The target was a heavy metal transport/detoxification protein from Thermodesulfobium.

Target sequence: MKVYVSGMTCMHCKMTVERLFSQIDGVEKVEVDLTTGIVNVKSSKNISKEVLEKSLEDTAYKVEKVEY

Starting antibody Fv, numbered sequentially along each chain: VH: EVQLVQSGAEVKKPGESLKISCKGSGYTFTDNYIGWVRQMPGKGLEWMGVIDPLLSTIRYSPSFQGQVTISADKSISTAYLQWSSLKASDTAMYYCARMNNLLLKSGSQAGMDVWGKGTTVTVSS VL: QSVLTQPPSASGTPGQRVTISCSGSSSIIESNDVYWYQQLPGTAPKLFIYRNNERPSGVPDRFSGSKSGTSASLAISGLRSEDEADYYCAALEDPEFFWVFGTGTKVTVL

Predicted complex (target, then binder):
């Protein structure tokens, strides 16, 4: 699945989002592309936009949309 | 209490391998990064790199990329620094340090708040 | 490649105020928070100031940090013999995610 996230501008930003999304149940792999703001998420189940948003609630990053 | 316990002093010859350890206790080990810092005799502090022990994500300083291997075994709350072939110029004190791993709205990086006592590595013929 | 430059030494008598500067390129100090570490002889560094001017629990309030433009400063008021140590500034260089340490300042209490 592709998750569009705004506000990521640095390597520490990338590592933070990768860590937070990797803790979501069913997530197997997370790869952030800082150039596009696209997060590629490989998971054993569908992850809702609301779960992704809650994962980032304490950060400055925002989930803009999700493509399954 | 939060502690980082480092392995004991090492005396080695050039060309030998070495793996030194840093064991965390008193906190959830995977909740923080572990960083490594070199201090050559009589010199200042040098950043070597960092590991996220939960994901095994590693970021090396350019000066140390390809020179050392950073790793962790989260099942025993331990981070490692490893050389495949030591040089005399590797003679130094090596510290591990804990640092926060999340960039949150409520705070920025808090720095390296807990340090090990260091591991002295001496490499001589 | 960033460098944080400190004076190699500073000294004072007990009770005096000592100030240590830390300067670098405009992007590293201006754009990033500055941290300070004390290293007593023969011991590991200890975090004394984080995020420019905050002190961890247990660090005396006679230690203070400040930042202005491309320069940061550590001040020690009421200098004591136990303050004799090396002091390092540091900043986390984003986007590369590495700490840059200053060149270090040896504080001597006369």
């Amino acid at each position: 699945m592709k998750v569009y996230v705004s506000g990521m501008t640095c390597m520490h930003c990338k590592m933070t989002v990768e860590r937070l999304f990797s803790q979501i149940d069913g997530v197997e792999k997370v790869e952030v592309d800082l150039t596009t703001g696209i997060v590629n998420v490989k998971s054993s189940k569908n992850i809702s936009k609301e779960v992704l948003e809650k994962s980032l609630e304490d950060t400055a990053y925002k989930v803009e949309k999700v493509e399954y | 209490e939060v502690q980082l316990v480092q392995s004991g002093a090492e005396v080695k010859k050039p060309g030998e391998s070495l793996k030194i350890s840093c064991k965390g206790s008193g906190y959830t080990f995977t909740d923080n990064y572990i960083g490594w810092v070199r201090q050559m005799p009589g010199k200042g502090l040098e950043w070597m790199g960092v590991i996220d022990p939960l994901l095994s994500t590693i970021r090396y300083s350019p000066s140390f990329q390809g020179q050392v291997t950073i790793s962790a075994d989260k099942s025993i709350s331990t981070a490692y620094l490893q050389w495949s072939s030591l040089k005399a110029s590797d003679t130094a004190m090596y510290y591990c340090a804990r640092m926060n791993n999340l960039l949150l709205k409520s705070g920025s990086q808090a720095g390296m708040d807990v340090w090990g006592k260091g591991t002295t590595v001496t490499v001589s013929s | 490649q960033s460098v944080l430059t400190q004076p190699p030494s500073a000294s004072g008598t007990p009770g005096q105020r000592v100030t240590i500067s830390c300067s670098g390129s405009s992007s590293i100090i201006e754009s990033n928070d500055v941290y300070w570490y004390q290293q007593l002889p023969g011991t590991a560094p200890k975090l004394f100031i984080y995020r420019n001017n905050e002190r961890p629990s247990g660090v005396p309030d006679r230690f203070s940090g400040s930042k202005s433009g491309t320069s940061a400063s550590l001040a020690i008021s009421g200098l004591r013999s136990e303050d004799e140590a090396d002091y390092y500034c540091a900043a986390l260089e984003d986007p590369e995610f590495f700490w840059v340490f200053g060149t270090g300042t040896k504080v001597t209490v006369l």

All structures and binding effects described here came from computation, not from measurement.

## Variant 1: heavy 55

The first mutation was heavy L55->F, in CDR-H2, where the leucine lay against the target's E18, R19 and S22. As a result, predicted affinity was lost relative to the starting design. The variant could not be placed reliably on the target, so its contacts were unknown. A rigid ring may have fitted this helical surface less well than leucine.

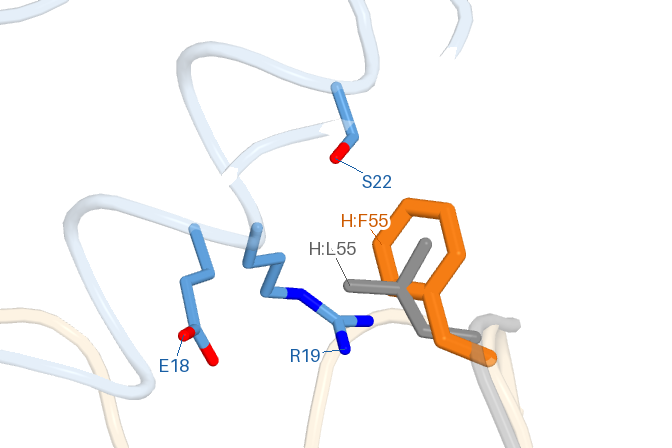
Heavy L55->F beside target E18, R19 and S22, with the old side chain gray, the new one orange and target residues blue. These views use one predicted model apiece and draw its polar contacts as dashes; some don't hold up in repeat predictions, and the text doesn't count them.

## Variant 2: heavy 57

Heavy T57->M replaced a CDR-H2 threonine that had no consistent contact with the target. For this variant, predicted affinity fell relative to the best design so far, still the starting one. No dependable binding pose emerged, and the threonine's lack of contacts left the loss unexplained.

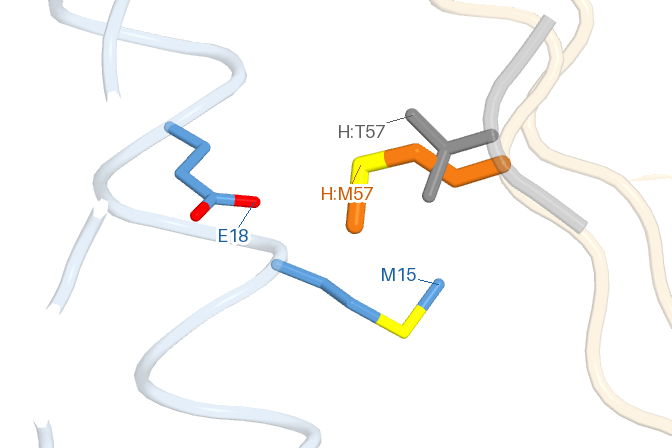
Heavy T57->M near target M15 and E18.

## Variant 3: heavy 52, 55, 102 and 103

This variant combined heavy D52->E, L55->I, L102->F and L103->F. D52 formed a salt bridge with target R19, beside the patch that L55 covered. In CDR-H3, L102 rested on target T16, R19 and L20, while L103 touched target H12 and T16 and hydrogen-bonded to T16 through its backbone.

Compared with the best design so far, its predicted binding was judged worse. The pose was uncertain. Larger or differently branched side chains may have crowded the area around target R19, but no single mutation could be blamed.

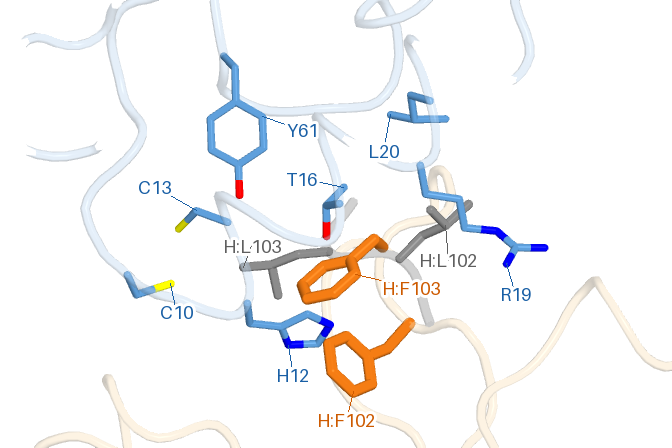
Heavy L103->F and L102->F, overlaid on the earlier pose, near target H12, T16, R19 and L20.

## Variant 4: heavy 52, 101 and 104, light 95

Heavy D52->E, N101->W and L104->Y were joined by light P95->G. Heavy D52 and N101 both met target R19, heavy L104 leaned on target D58, and light P95 shared a backbone hydrogen bond with target M11.

For predicted binding, the set was harmful, and the model gave no trustworthy complex. Glycine can make the same backbone bond as proline but is far more flexible, so a loosened CDR-L3 was one possible cause among several.

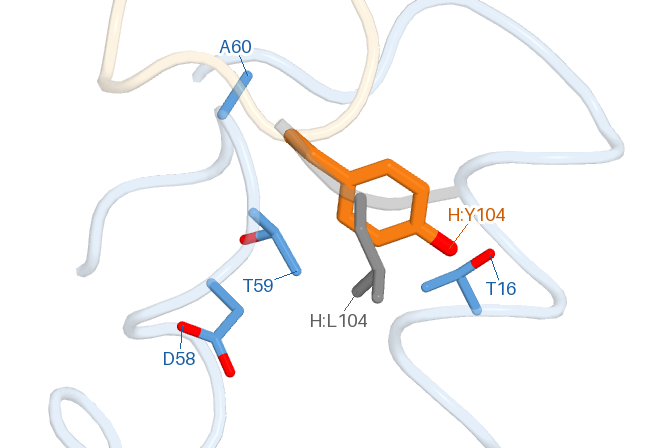
Heavy L104->Y near target T16, D58, T59 and A60.

## Variant 5: heavy 54, 59 and 104, light 92

The mutations were heavy L54->Y, R59->M and L104->G, with light L92->N. The three heavy residues lay against target R19, M11 and D58, respectively, while light L92 only grazed target H12.

As a result of these changes, predicted affinity was lost, and the binding mode was unresolved. Glycine left no side chain to cover target D58, though that cost could not be separated from the others.

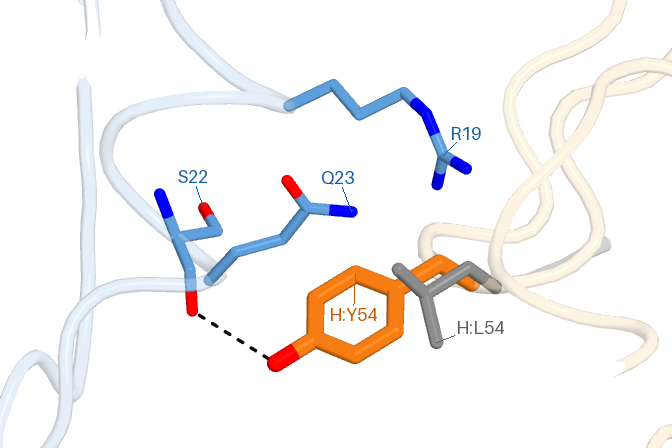
Heavy L54->Y beside target R19, S22 and Q23.

## Variant 6: heavy 52, 55, 103 and 104

Heavy D52->S, L55->R, L103->V and L104->K altered the salt bridge partner of target R19 and the leucines covering target E18, R19, S22, H12, T16 and D58.

For this variant, predicted affinity fell below that of the best design so far. No reliable pose was found. Removing a negative charge and adding a positive one next to target R19 may have been electrostatically unfavorable.

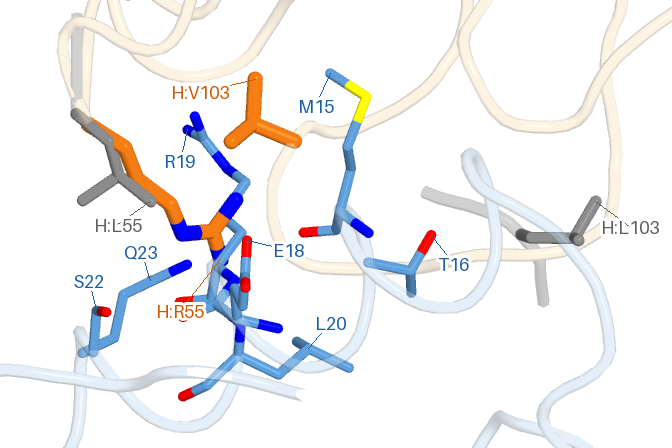
Heavy L103->V and L55->R, overlaid on the earlier pose, near target T16, E18, R19 and S22.

## Variant 7: heavy 55, 104 and 105, light 94

Heavy L55->Y, L104->H and K105->T came with light D94->S. Heavy L55 covered target E18, R19 and S22, and heavy L104 touched target D58. Heavy K105 lay along target D58 and T59, bonding to D58 backbone to backbone. Light D94 touched target C10.

The variant's predicted binding was judged worse, and its placement was unclear. A ring at heavy 55 had already fared poorly alone, so the tyrosine was a plausible contributor.

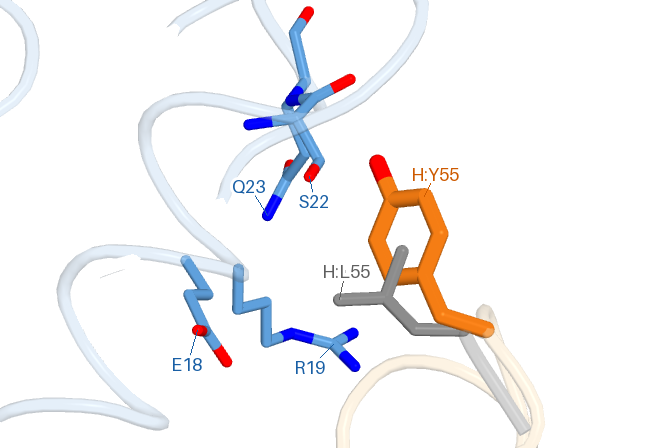
Heavy L55->Y, overlaid on the earlier pose, beside target E18, R19, S22 and Q23.

## Variant 8: heavy 31

Heavy D31->Y changed a CDR-H1 aspartate that only brushed target R19. For predicted binding, the mutation was harmful, leaving no well-defined pose. Charges act beyond direct contact, so the aspartate may have helped attract the arginine despite hardly touching it.

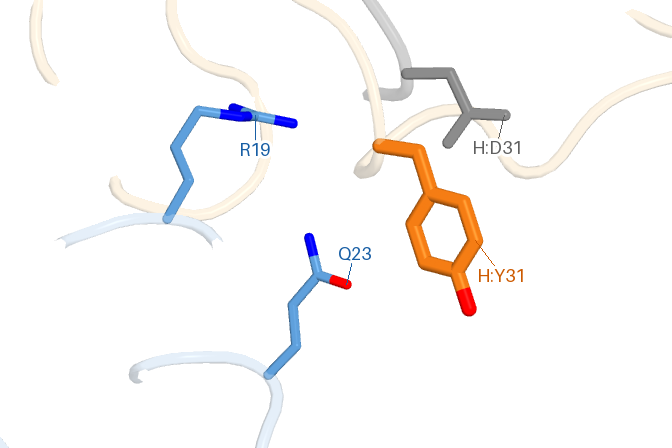
Heavy D31->Y near target R19 and Q23.

## Variant 9: heavy 33 and 104, light 92 and 94

Heavy Y33->T and L104->R were combined with light L92->S and D94->Y. Heavy Y33 rested on target M15 and heavy L104 on target D58. Light L92 skimmed target H12, and light D94 met target C10.

As a result of this combination, predicted affinity was lost. The complex could not be modelled with confidence. Aromatic rings pair well with methionine, so losing the ring over target M15 may have contributed.

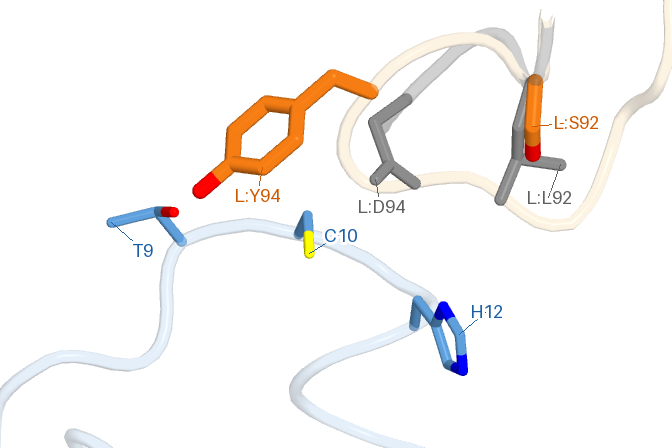
Light D94->Y and L92->S, overlaid on the earlier pose, near target T9, C10 and H12.

## Variant 10: light 93

Light E93->D shortened an acidic CDR-L3 side chain that made no lasting contact with the target. For this variant, predicted affinity rose sharply relative to the best design so far, and the mutation was carried forward.

The aspartate did not engage the target either. However, neighboring light D94 gained a backbone-to-backbone hydrogen bond with target H12, and heavy K105 gained a hydrogen bond to the backbone of target T59. The benefit was probably indirect, perhaps through a better-positioned CDR-L3.

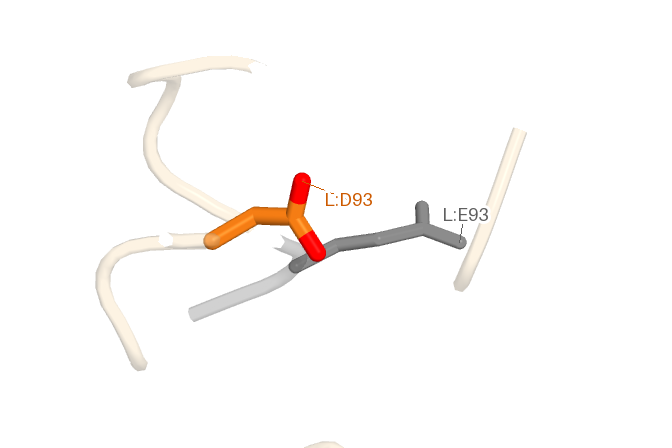
Light E93->D, with no target residue close enough to be drawn.

## Variant 11: heavy 33, 52, 55 and 59

Heavy Y33->F, D52->E, L55->V and R59->Y were made on the design carrying light D93. There, Y33 lay on target M15 and hydrogen-bonded to its backbone, D52 paired with target R19, L55 touched target E18 and S22, and R59 touched target M11.

Against the best design so far, predicted binding was judged far worse, with no credible pose. Phenylalanine lacks tyrosine's hydrogen-bonding hydroxyl, and the longer glutamate may have misaligned the salt bridge, but neither was tested alone.

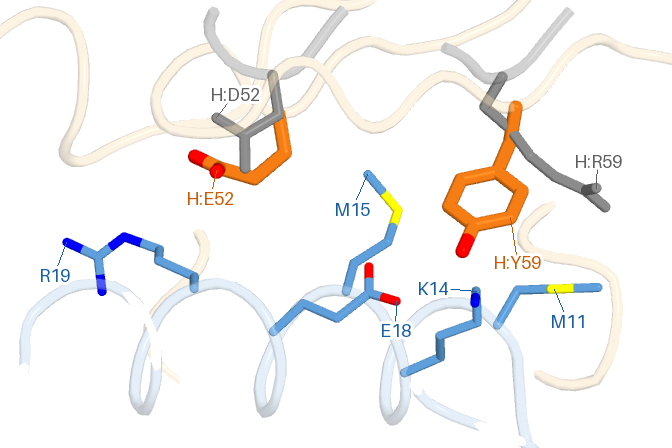
Heavy R59->Y and D52->E near target M11, M15, E18 and R19.

## Variant 12: heavy 31

Heavy D31->I replaced the aspartate at the fringe of target R19 with a branched hydrophobic residue. For predicted binding, this was very harmful, and the pose was indeterminate. Isoleucine and the earlier tyrosine differ in shape but both remove the charge, which supported an electrostatic role for the aspartate.

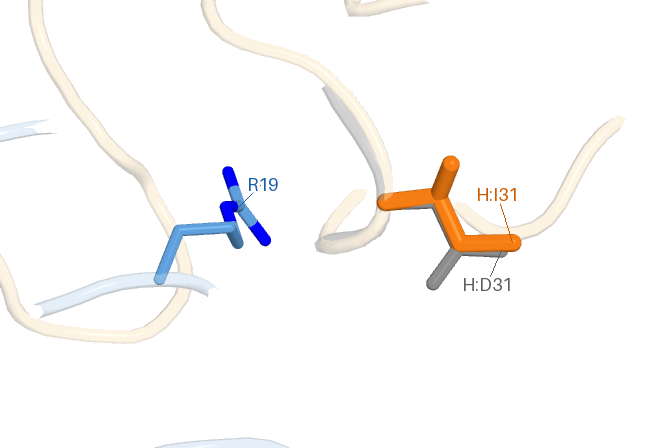
Heavy D31->I, overlaid on the earlier pose, near target R19.

## Variant 13: light 97

Light F97->L changed the CDR-L3 ring that sat against target M11, H12 and M15. As a result, much predicted affinity was lost. No firm pose remained. Leucine kept the hydrophobic character, which suggested that the ring's size or flat face mattered against the methionines and histidine.

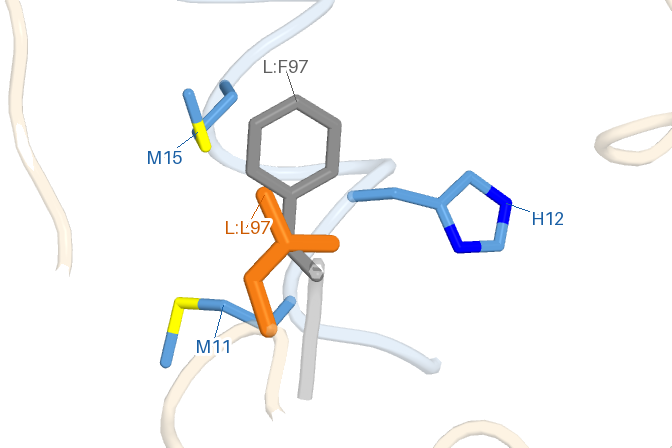
Light F97->L beside target M11, H12 and M15.

## Variant 14: heavy 32 and 101, light 95 and 97

Heavy N32->D and N101->L accompanied light P95->L and F97->T. Heavy N32 was marginally in touch with target R19, and the backbone of heavy N101 hydrogen-bonded to target H12. Light P95 bonded to the backbone of target M11, and light F97 covered target M11, H12 and M15.

For this variant, predicted affinity fell steeply, and the antibody could not be positioned with certainty. Given the previous variant, losing the ring at light 97 might have been enough on its own.

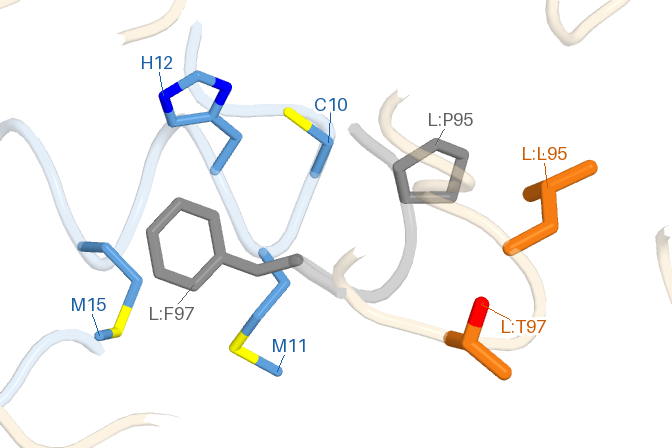
Light F97->T and P95->L, overlaid on the earlier pose, near target C10, M11, H12 and M15.

## Variant 15: heavy 32, 99 and 103, light 92

Heavy N32->W, M99->N and L103->M were paired with light L92->F. Heavy N32 and light L92 only grazed target R19 and H12, respectively, and heavy M99 had no stable contact. Heavy L103 lay on target H12 and T16, with a backbone hydrogen bond to T16.

Compared with the best design so far, predicted binding was judged better, and all four mutations were carried forward.

Only heavy M103 among them steadily touched the target, lying on C10 and H12 and keeping the bond to T16. Heavy L55 and N101 picked up contact with target R19, and heavy L102 with target L20. Meanwhile, heavy K105 lost its hydrogen bond to target T59, and heavy S106 its bonding to target D58. Flexible, unbranched methionine may have suited this site better than the phenylalanine or valine tried earlier, but none of these mutations was isolated.

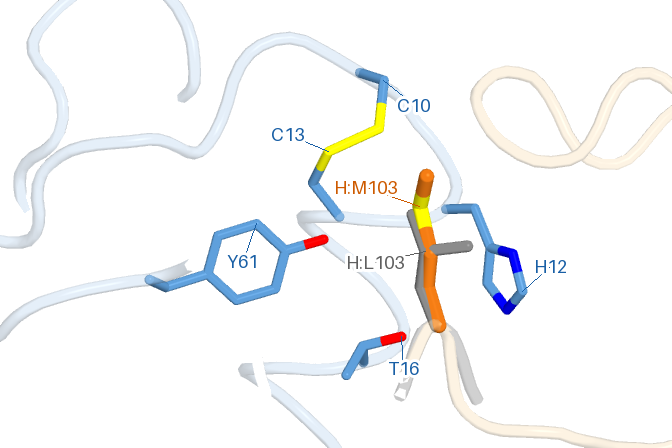
Heavy L103->M near target C10, H12, C13, T16 and Y61.

## Variant 16: heavy 102

Heavy L102->D put a charge in place of the leucine lying on target T16, R19 and L20. For predicted binding, it was severely harmful.

The aspartate left that patch and merely brushed target H12. Heavy M103 lost its backbone bond to target T16, and heavy K105 traded a hydrogen bond to the backbone of target E57 for one to T59. Despite the nearby arginine, this position apparently needed a nonpolar side chain to anchor CDR-H3.

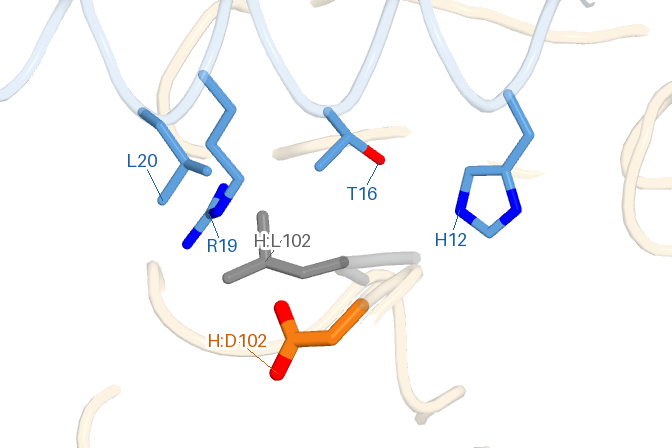
Heavy L102->D near target H12, T16, R19 and L20.

## Variant 17: light 97

Light F97->V replaced the ring, which now rested on target H12, with a small branched side chain. As a result, a great deal of predicted affinity was lost, and no convincing pose was obtained. As with leucine, hydrophobicity alone seemed unable to substitute for the ring.

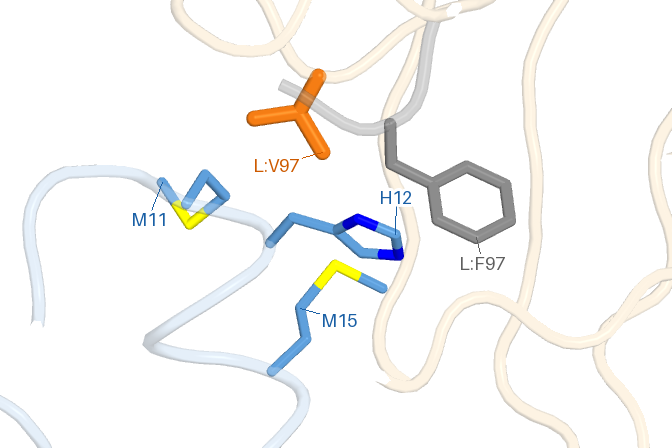
Light F97->V beside target M11, H12 and M15.

## The final design and the target's preferences

The best design overall was variant 15, carrying heavy N32->W, M99->N and L103->M with light L92->F and E93->D. It was predicted to bind far better than the starting design, with a confidently modelled interface.

Final sequences: VH: EVQLVQSGAEVKKPGESLKISCKGSGYTFTDWYIGWVRQMPGKGLEWMGVIDPLLSTIRYSPSFQGQVTISADKSISTAYLQWSSLKASDTAMYYCARNNNLMLKSGSQAGMDVWGKGTTVTVSS VL: QSVLTQPPSASGTPGQRVTISCSGSSSIIESNDVYWYQQLPGTAPKLFIYRNNERPSGVPDRFSGSKSGTSASLAISGLRSEDEADYYCAAFDDPEFFWVFGTGTKVTVL

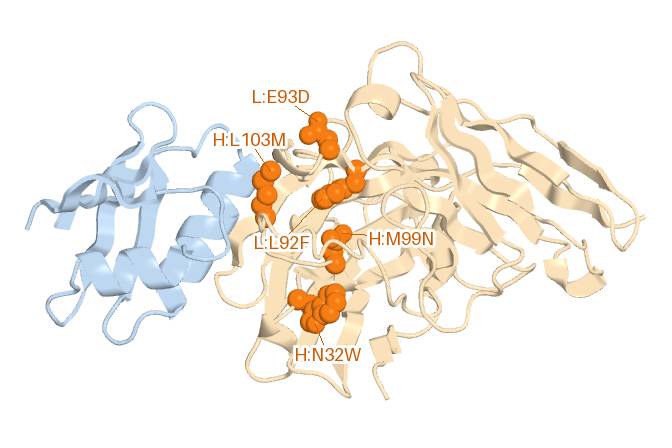
The final complex, with the target pale blue, the antibody pale orange and side chains that differ from the start as orange spheres.

The predictions favored surrounding target R19 with both charge and nonpolar surface: aspartate at heavy 52 for the salt bridge, aspartate nearby at heavy 31, and leucines at heavy 54, 55 and 102. Around target C10, M11, H12 and M15, they favored phenylalanine at light 97, with methionine at heavy 103, tyrosine at heavy 33, arginine at heavy 59 and backbone hydrogen bonds from light D94 and P95. Heavy L104 and K105 held the target loop from E57 to T59. Many of these positions were changed only in groups, so their individual requirements remained tentative.

Single mutations gave the clearest warnings. The predictions disfavored aspartate at heavy 102, smaller aliphatic residues at light 97, phenylalanine at heavy 55, methionine at heavy 57 and bulky uncharged residues at heavy 31. They favored preserving the main contacts while adjusting the residues beside them, above all with the shorter aspartate at light 93.